Q: The target is an N-acetyltransferase from Isoptericola: MSSPADVDIHHDPEHGRYEARLPAPAGSPDGGAHAIGVLRYHREGDVVVIPSTVVIPEHRGHGVADALVHRALDDIAAAGATVRPDCWFVETWLRRHPDYQYLRWSE

The starting minibinder is: NLEEEYRSPAVRRMAREYQEVVDEFSDPDSDEFEDKFYEVYRKYRKDISSLVILLVLADMIEKMREKFGRSPAFAAFNLARRRQ

Predicted starting complex, target first:
């Protein structure tokens, strides 16, 4: 049951990012809740560019990056925008999810 | 606050150490590159909040795309052998 459903995806539109969050461990410099992954984006015209998706090492392999990408692409679709996947993980994610390929920006 | 932490001497040292690793390598997918990146993370994780570490890593990943034409696979993907 190690799943991204235990992770809260917080959208920070002011800074152009999504944060995956869990409660912080006791004694952590993060305090109560902390980020374990981030997806950053910005707009170039009508295109959402995703240059990075990063997960801290201890939480890799548990679907955190998948959850970040899935949420971001659902929001892009809902906004009627397109995506340029400037990061390897998002590019690979799109290959594994053909139903989302129509979101790809094309010149 | 986050902006103050992001500008702190510890974060500047961490960012510099990451930049040194990026400057040293021509293949961001090699095991050695990933191991050196992990060693920087391990050195600083006790003193710097996870969000700030993630933002610095994201900055480095984006710089790597400029240098290498692609981002490294390990940043988001499980390379289980590293954590044995």
């Amino acid at each position: 049951m190690s799943s991204p459903a235990d992770v809260d995806i917080h959208h920070d539109p002011e800074h152009g990012r999504y944060e995956a969050r869990l409660p912080a461990p006791a004694g952590s410099p993060d305090g109560g809740a902390h980020a374990i992954g981030v997806l950053r984006y910005h707009r170039e015209g009508d295109v959402v560019v995703i240059p990075s998706t990063v997960v801290i090492p201890e939480h890799r392999g548990h679907g955190v990056a998948d959850a970040l990408v899935h949420r971001a692409l659902d929001d892009i679709a809902a906004a009627g925008a397109t995506v340029r996947p400037d990061c390897w993980f998002v590019e690979t994610w799109l290959r594994r999810h053909p139903d989302y390929q129509y979101l790809r920006w094309s010149e | 606050n986050l902006e103050e932490e992001y500008r702190s001497p510890a974060v500047r040292r961490m960012a510099r150490e990451y930049q040194e690793v990026v400057d040293e390598f021509s293949d961001p997918d090699s095991d050695e590159f990933e191991d050196k990146f992990y060693e920087v993370y391990r050195k600083y994780r006790k003193d710097i909040s996870s969000l700030v570490i993630l933002l610095v890593l994201a900055d480095m990943i984006e710089k790597m795309r400029e240098k290498f034409g692609r981002s490294p696979a390990f940043a988001a993907f499980n390379l289980a052998r590293r954590r044995q």

A: All structures and outcomes here are computed predictions about the interface, not measurements.

Q: The first candidate pairs F74W with F77Q. In the binder's loop, Phe74's backbone hydrogen-bonds to target Arg60, and Phe77 touches target Phe89. Which direction does affinity move?

A: Nowhere much, by prediction, so the starting design stays. Trp74 and Gln77 keep those same contacts.

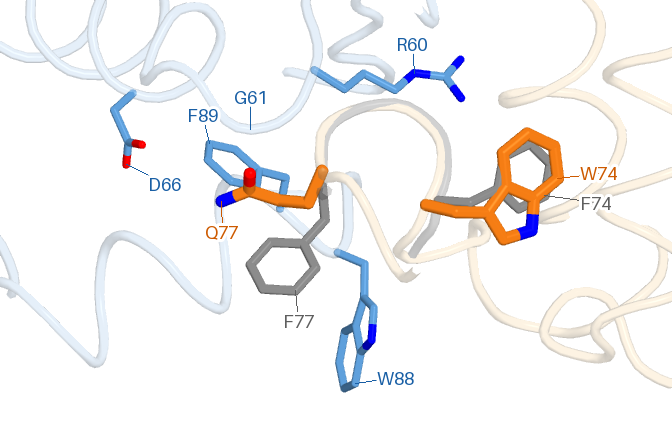
F74W and F77Q, with old side chains gray, new ones orange, and target residues including Arg60 and Phe89 blue. These views use one predicted model apiece and draw its polar contacts as dashes; the text goes by what most predictions agree on, which may be fewer bonds.

Q: Binder Ile61, in helix 4, touches target Ser52, and loop residue Ala76 touches target Thr53 and Phe89. Does I61Q with A76T compromise binding?

A: No, it's a predicted improvement, and both carry forward. Gln61 keeps target Ser52, adds Val54 and hydrogen-bonds to Thr53's backbone, while Thr76's backbone bonds to target Arg60. Satisfying an exposed backbone group may help, but neither substitution can be credited alone.

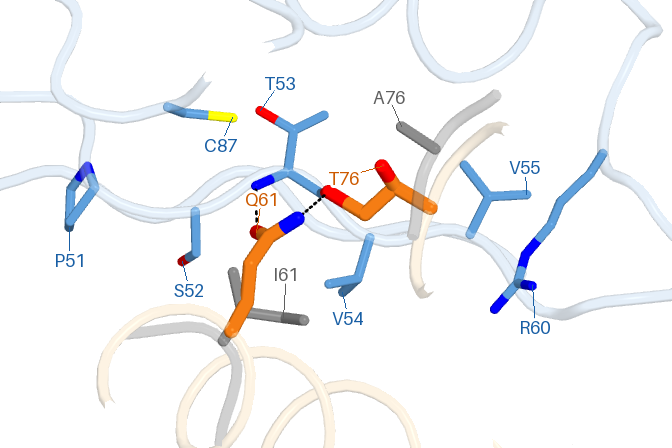
I61Q and A76T with target Ser52, Thr53, Val54 and Arg60.

Q: Binder Ala58 touches target Arg40 and Val54, and binder Arg65 forms a salt bridge with target Asp86. Is binding worse or better with A58V and R65K?

A: Worse, most likely. Val58 adds target Ser52, but Lys65 bonds only to backbone, and binder Asp59 loses its bridge to target Arg40. Losing two charge pairs probably outweighs the added packing.

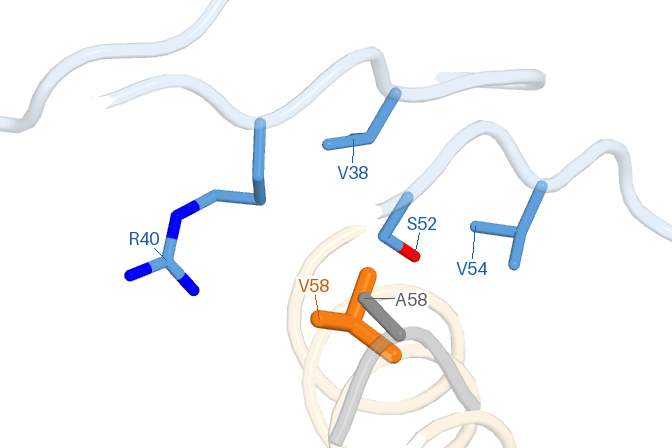
A58V with target Arg40, Ser52 and Val54.

Q: Binder Glu62 pairs with target Arg40, touches Pro51 and hydrogen-bonds to Ser52. What does E62Y do to the strength of the complex?

A: It's predicted to weaken it. Tyr62 finds no lasting partner, presumably because a bulky neutral ring cannot replace a carboxylate beside arginine.

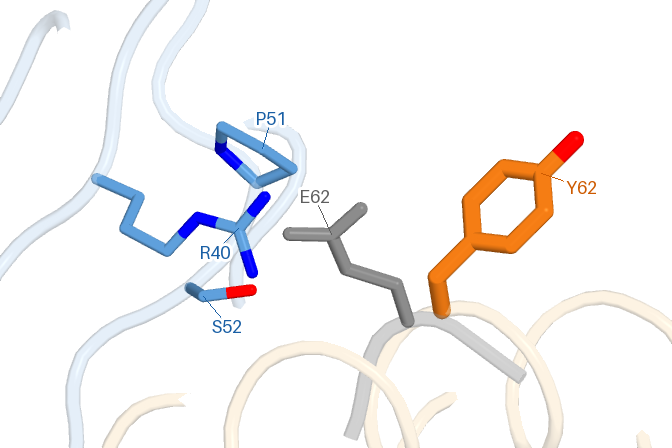
E62Y with target Arg40, Pro51 and Ser52.

Q: Binder Leu54, in helix 4, nestles among target Ala35 through Val38 and Val54 through Ile56. Is L54E an upgrade over the best design so far?

A: No, it's a large predicted downgrade. The binder sits differently, with Glu54 touching target Val54 and Pro57 and pairing with Arg60. The hydrophobic patch probably cannot accommodate a buried charge.

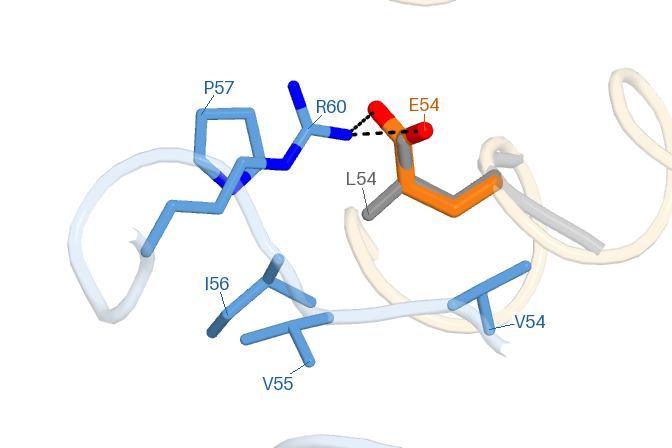
L54E with target Val54, Pro57 and Arg60, the old binder overlaid on the new pose.

Q: Ala73 in the binder's loop rests against target Trp88. If we make A73Q, do we lose affinity?

A: No, predicted affinity is about level, though the substitution isn't adopted. Gln73 still meets Trp88, suggesting room for a longer side chain but little reward.

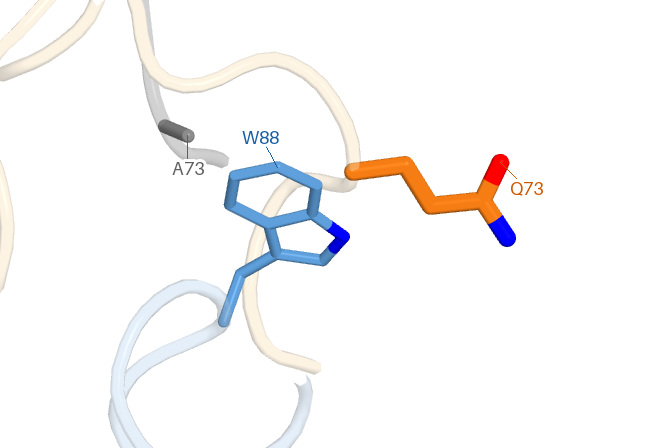
A73Q with target Trp88, the old binder overlaid on the new pose.

Q: Binder Ser71 grazes target Asp86, Cys87 and Trp88, while binder Phe74 now lacks a stable partner. Which way does affinity move with S71Y and F74D?

A: It's expected to stay put, and neither is kept. Tyr71 bonds to target Pro51's backbone and contacts Cys87 and Trp88, while Asp74 meets target Trp88 and Phe89. Binder Leu79 loses Trp88, perhaps offsetting these gains.

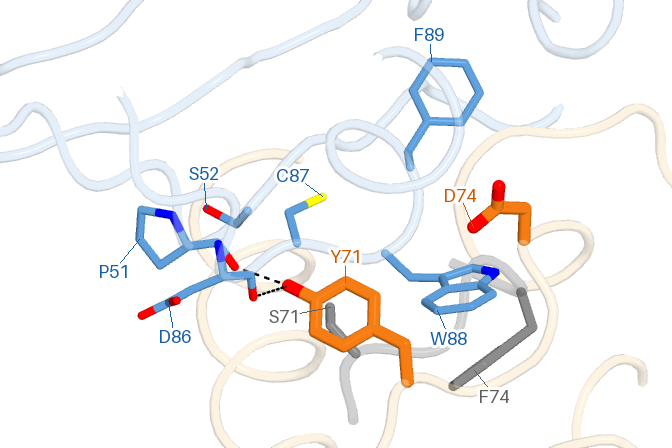
S71Y and F74D with target Pro51, Cys87, Trp88 and Phe89.

Q: Does L54W, enlarging the binder leucine in the hydrophobic patch, compromise binding?

A: Yes, severely, according to the prediction. The binder can no longer be placed reliably, so its contacts are unknown. Tryptophan is plausibly too large for the site.

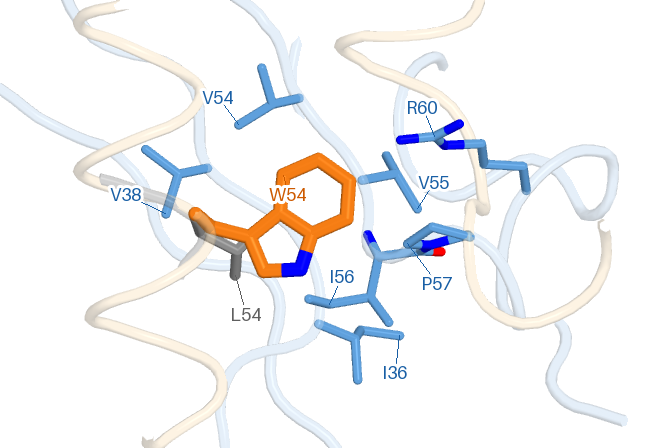
L54W overlaid on the earlier pose, with target Ile36, Val38, Val54 and Ile56.

Q: Binder Phe74 has no consistent contact. Does binding get worse or better with F74W alone?

A: Better, most likely, and it joins the best design so far. Trp74 has no consistent contact either, so the benefit may come from reshaping the loop. Binder Thr76 gains a backbone hydrogen bond with target Val55 and contact with Phe89, and binder Phe77 reaches target Pro57.

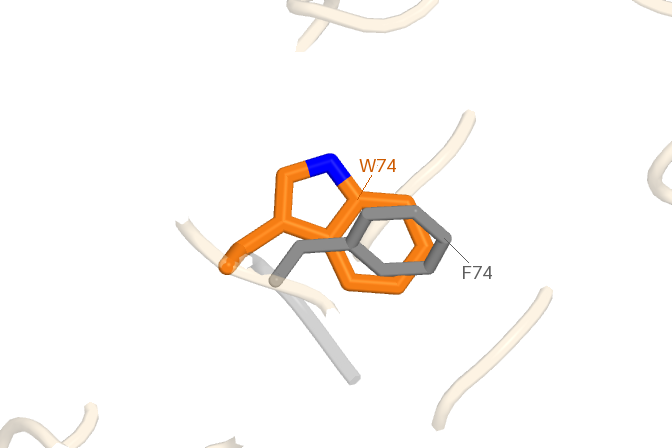
F74W, with no target residue close enough to draw.

Q: Binder Ala73 touches target Trp88, and binder Phe77 now touches target Pro57. What do A73H and F77Q do to the complex?

A: They weaken it, as modelled. His73 loses hold of the target, Gln77 only skims it, and binder Thr76 loses its bonds to target Thr53 and Val55. The loop seems to loosen, though either substitution could be responsible.

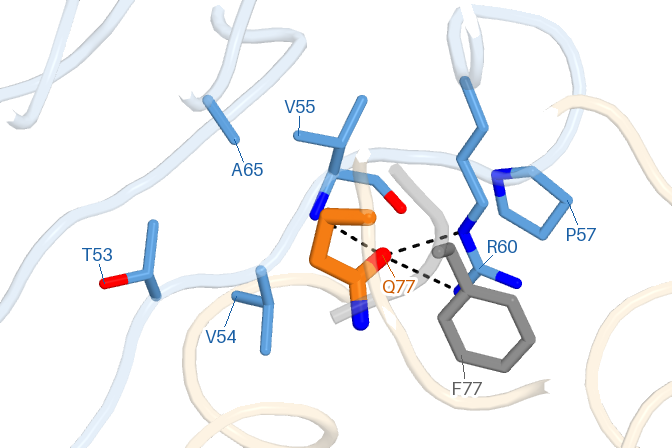
F77Q with target Thr53, Val55, Pro57 and Arg60.

Q: Binder Leu54 fills the hydrophobic patch, and binder Glu62 engages target Arg40 and Ser52. Is L54S with E62Q an upgrade?

A: No, a steep downgrade is predicted. Ser54 reaches only target Gly37 and Val38, and Gln62 holds nothing consistently. Removing both nonpolar bulk and a charge pair probably explains it, in unknown proportions.

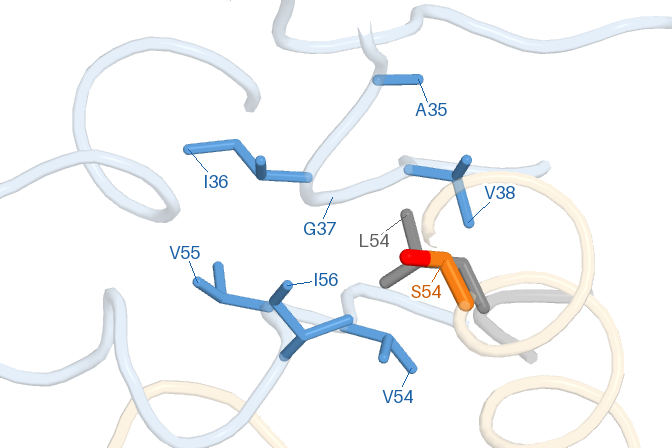
L54S with target Gly37, Val38, Val54 and Ile56.

Q: Binder Tyr41, in helix 3, lies against target Pro57 and hydrogen-bonds to Glu58. Binder Phe77 also touches that proline. With Y41K and F77Y, do we lose affinity?

A: Yes, computed affinity falls sharply. Lys41 hardly reaches the target, Tyr77 moves to target Phe89, and binder Arg45 loses its salt bridge to target Glu58. Taking both rings off Pro57 may loosen this edge of the interface.

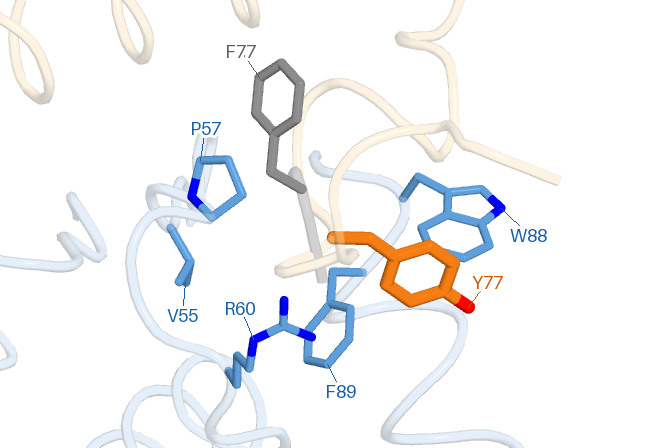
F77Y with target Pro57, Trp88 and Phe89.

Q: Which direction does affinity move with F77Q alone, replacing the binder ring on target Pro57?

A: Downward, by prediction. Gln77 shifts to target Val54 and Val55, and binder Thr76 again loses its bonds to the target's backbone. The ring may brace the loop, and its loss may have masked F74W's benefit in the first candidate.

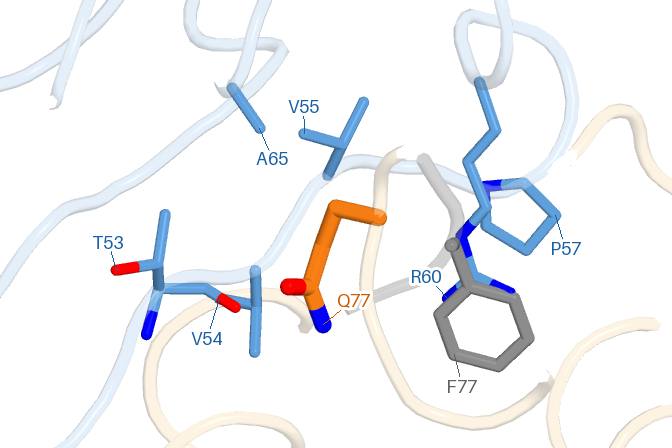
F77Q with target Val54, Val55 and Pro57.

Q: Binder Ser71 only brushes target Trp88. Does S71Q compromise binding?

A: No, it's predicted to roughly match the best design so far, which stays unchanged. Gln71 hydrogen-bonds to the backbones of target Pro51 and Trp88, perhaps merely replacing bonds to water.

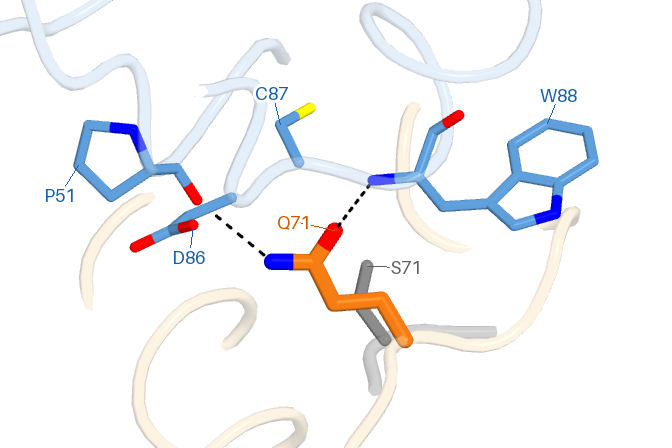
S71Q with target Pro51 and Trp88.

Q: Is binding worse or better with F77H, putting a different ring where binder Phe77 meets target Pro57?

A: Worse, most likely. His77 turns to target Phe89, and binder Asn78 loses target Gly61, Ala65 and Phe89. A smaller, more polar ring may support the loop less well.

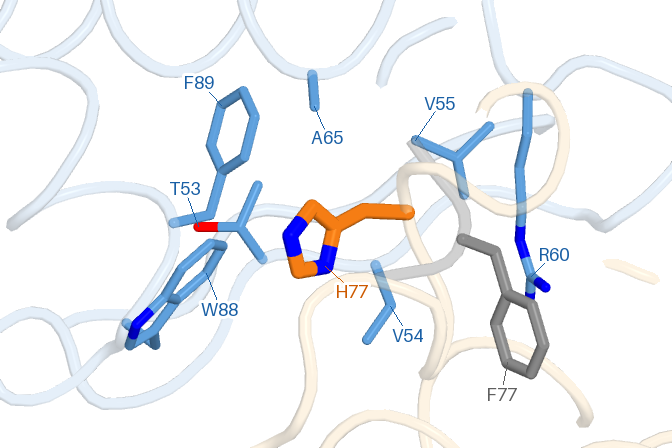
F77H with target Ala65, Trp88 and Phe89.

Q: Binder Gln61 touches target Ser52 and bonds to Thr53's backbone, while binder Arg81 sits against the like-charged target Arg60. What do Q61K and R81V do to the complex?

A: They're predicted to weaken it greatly. Lys61 keeps the backbone bond but loses Ser52, as does binder Glu62's hydrogen bond, and Val81 only grazes target Gly61. Lost contacts apparently outweigh any relief of repulsion, though neither substitution is isolated.

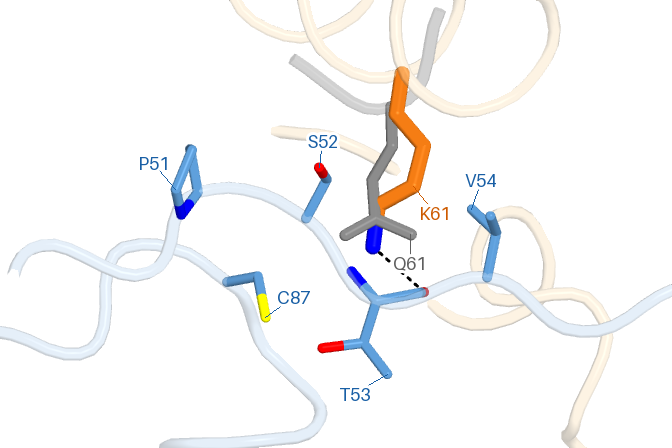
Q61K with target Ser52, Thr53 and Val54.

Q: Is F77I, exchanging the binder ring on target Pro57 for a branched chain, an upgrade?

A: No, it's a predicted downgrade. Ile77 scarcely reaches target Arg60, and binder Thr76 loses its bond with target Val55. Hydrophobicity alone seems insufficient without phenylalanine's shape.

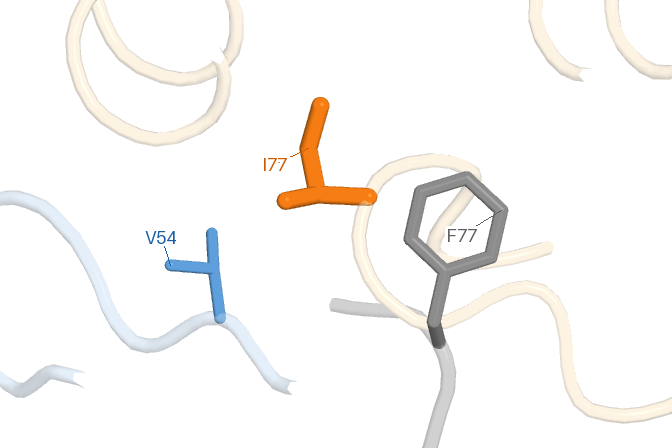
F77I with target Val54, the old binder overlaid on the new pose.

Q: Binder Ala58 touches target Arg40, and binder Ala80, in the loop, skims target Arg60 and Gly61. If we make A58L and A80L, do we lose affinity?

A: Yes, modelled affinity falls. Leu58 spreads over target Val38, Arg40 and Ser52 through Val54, and Leu80 settles against target Arg60 and Gly61. However, binder Glu62 loses target Pro51 and its bond to Ser52, so the added bulk may crowd a useful neighbor.

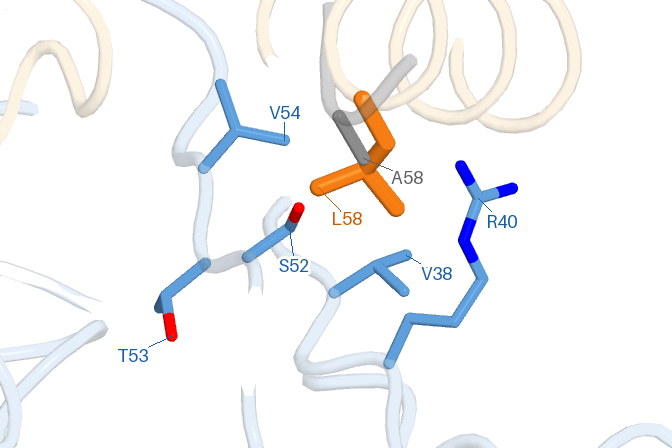
A58L with target Val38, Arg40, Ser52 and Val54.

Q: Binder Leu54 spans the hydrophobic patch, and binder Ala75 just brushes target Val54. Where does affinity go with L54I and A75V?

A: Far downward, by prediction. Ile54 keeps much of the patch but loses target Val54 and Val55. Val75's backbone bonds to target Arg60, and binder Arg65 loses its salt bridge. Isoleucine's earlier branching may fit poorly, though A75V could contribute.

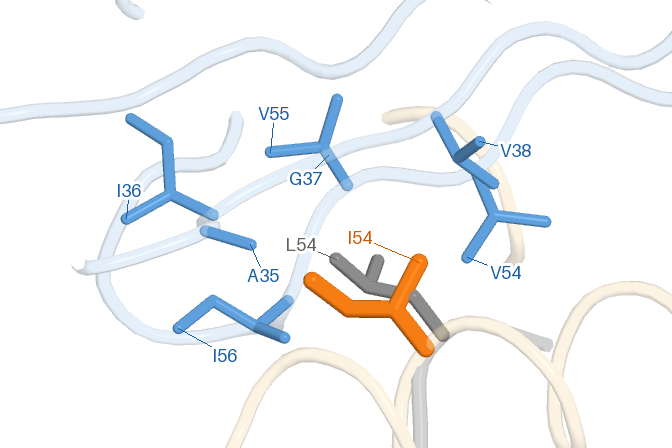
L54I with target Ile36, Val38, Val54 and Val55.

Q: Which design is best overall?

A: The one carrying I61Q, F74W and A76T, which has a confidently modelled interface and is predicted to bind better than the start: NLEEEYRSPAVRRMAREYQEVVDEFSDPDSDEFEDKFYEVYRKYRKDISSLVILLVLADMQEKMREKFGRSPAWATFNLARRRQ

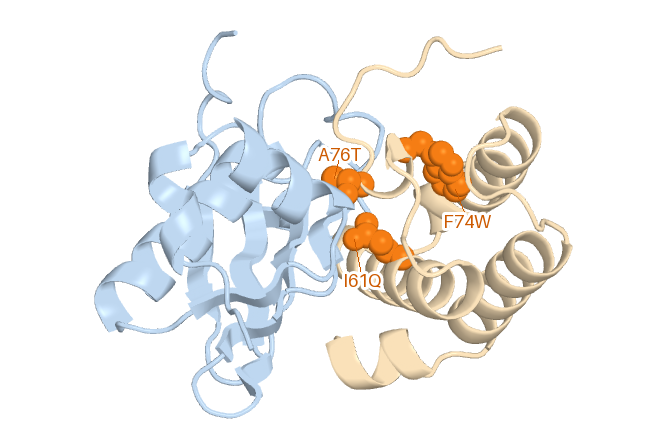
The final complex, target pale blue and binder pale orange, with changed side chains as orange spheres.

Q: What does this target want from a binder?

A: The predictions favor leucine at binder position 54, filling the patch formed by target Ala35 through Val38 and Val54 through Ile56. Around it, they favor complementary charges: binder Asp59 and Glu62 for target Arg40, binder Arg65 for target Asp86, and binder Arg45 for target Glu58. Binder position 58 seems best kept small and position 41 aromatic, though that evidence comes from paired substitutions.

They also favor binder Gln61 and Thr76 together, hydrogen-bonding to the target's backbone, with Trp74 and Phe77 apparently shaping the binder's loop. Binder position 71 is tolerant, but extra contacts there bring no clear gain. The predictions argue against changing Leu54's charge, size or shape, neutralizing Glu62, replacing Phe77, or adding contacts at the expense of existing salt bridges and hydrogen bonds.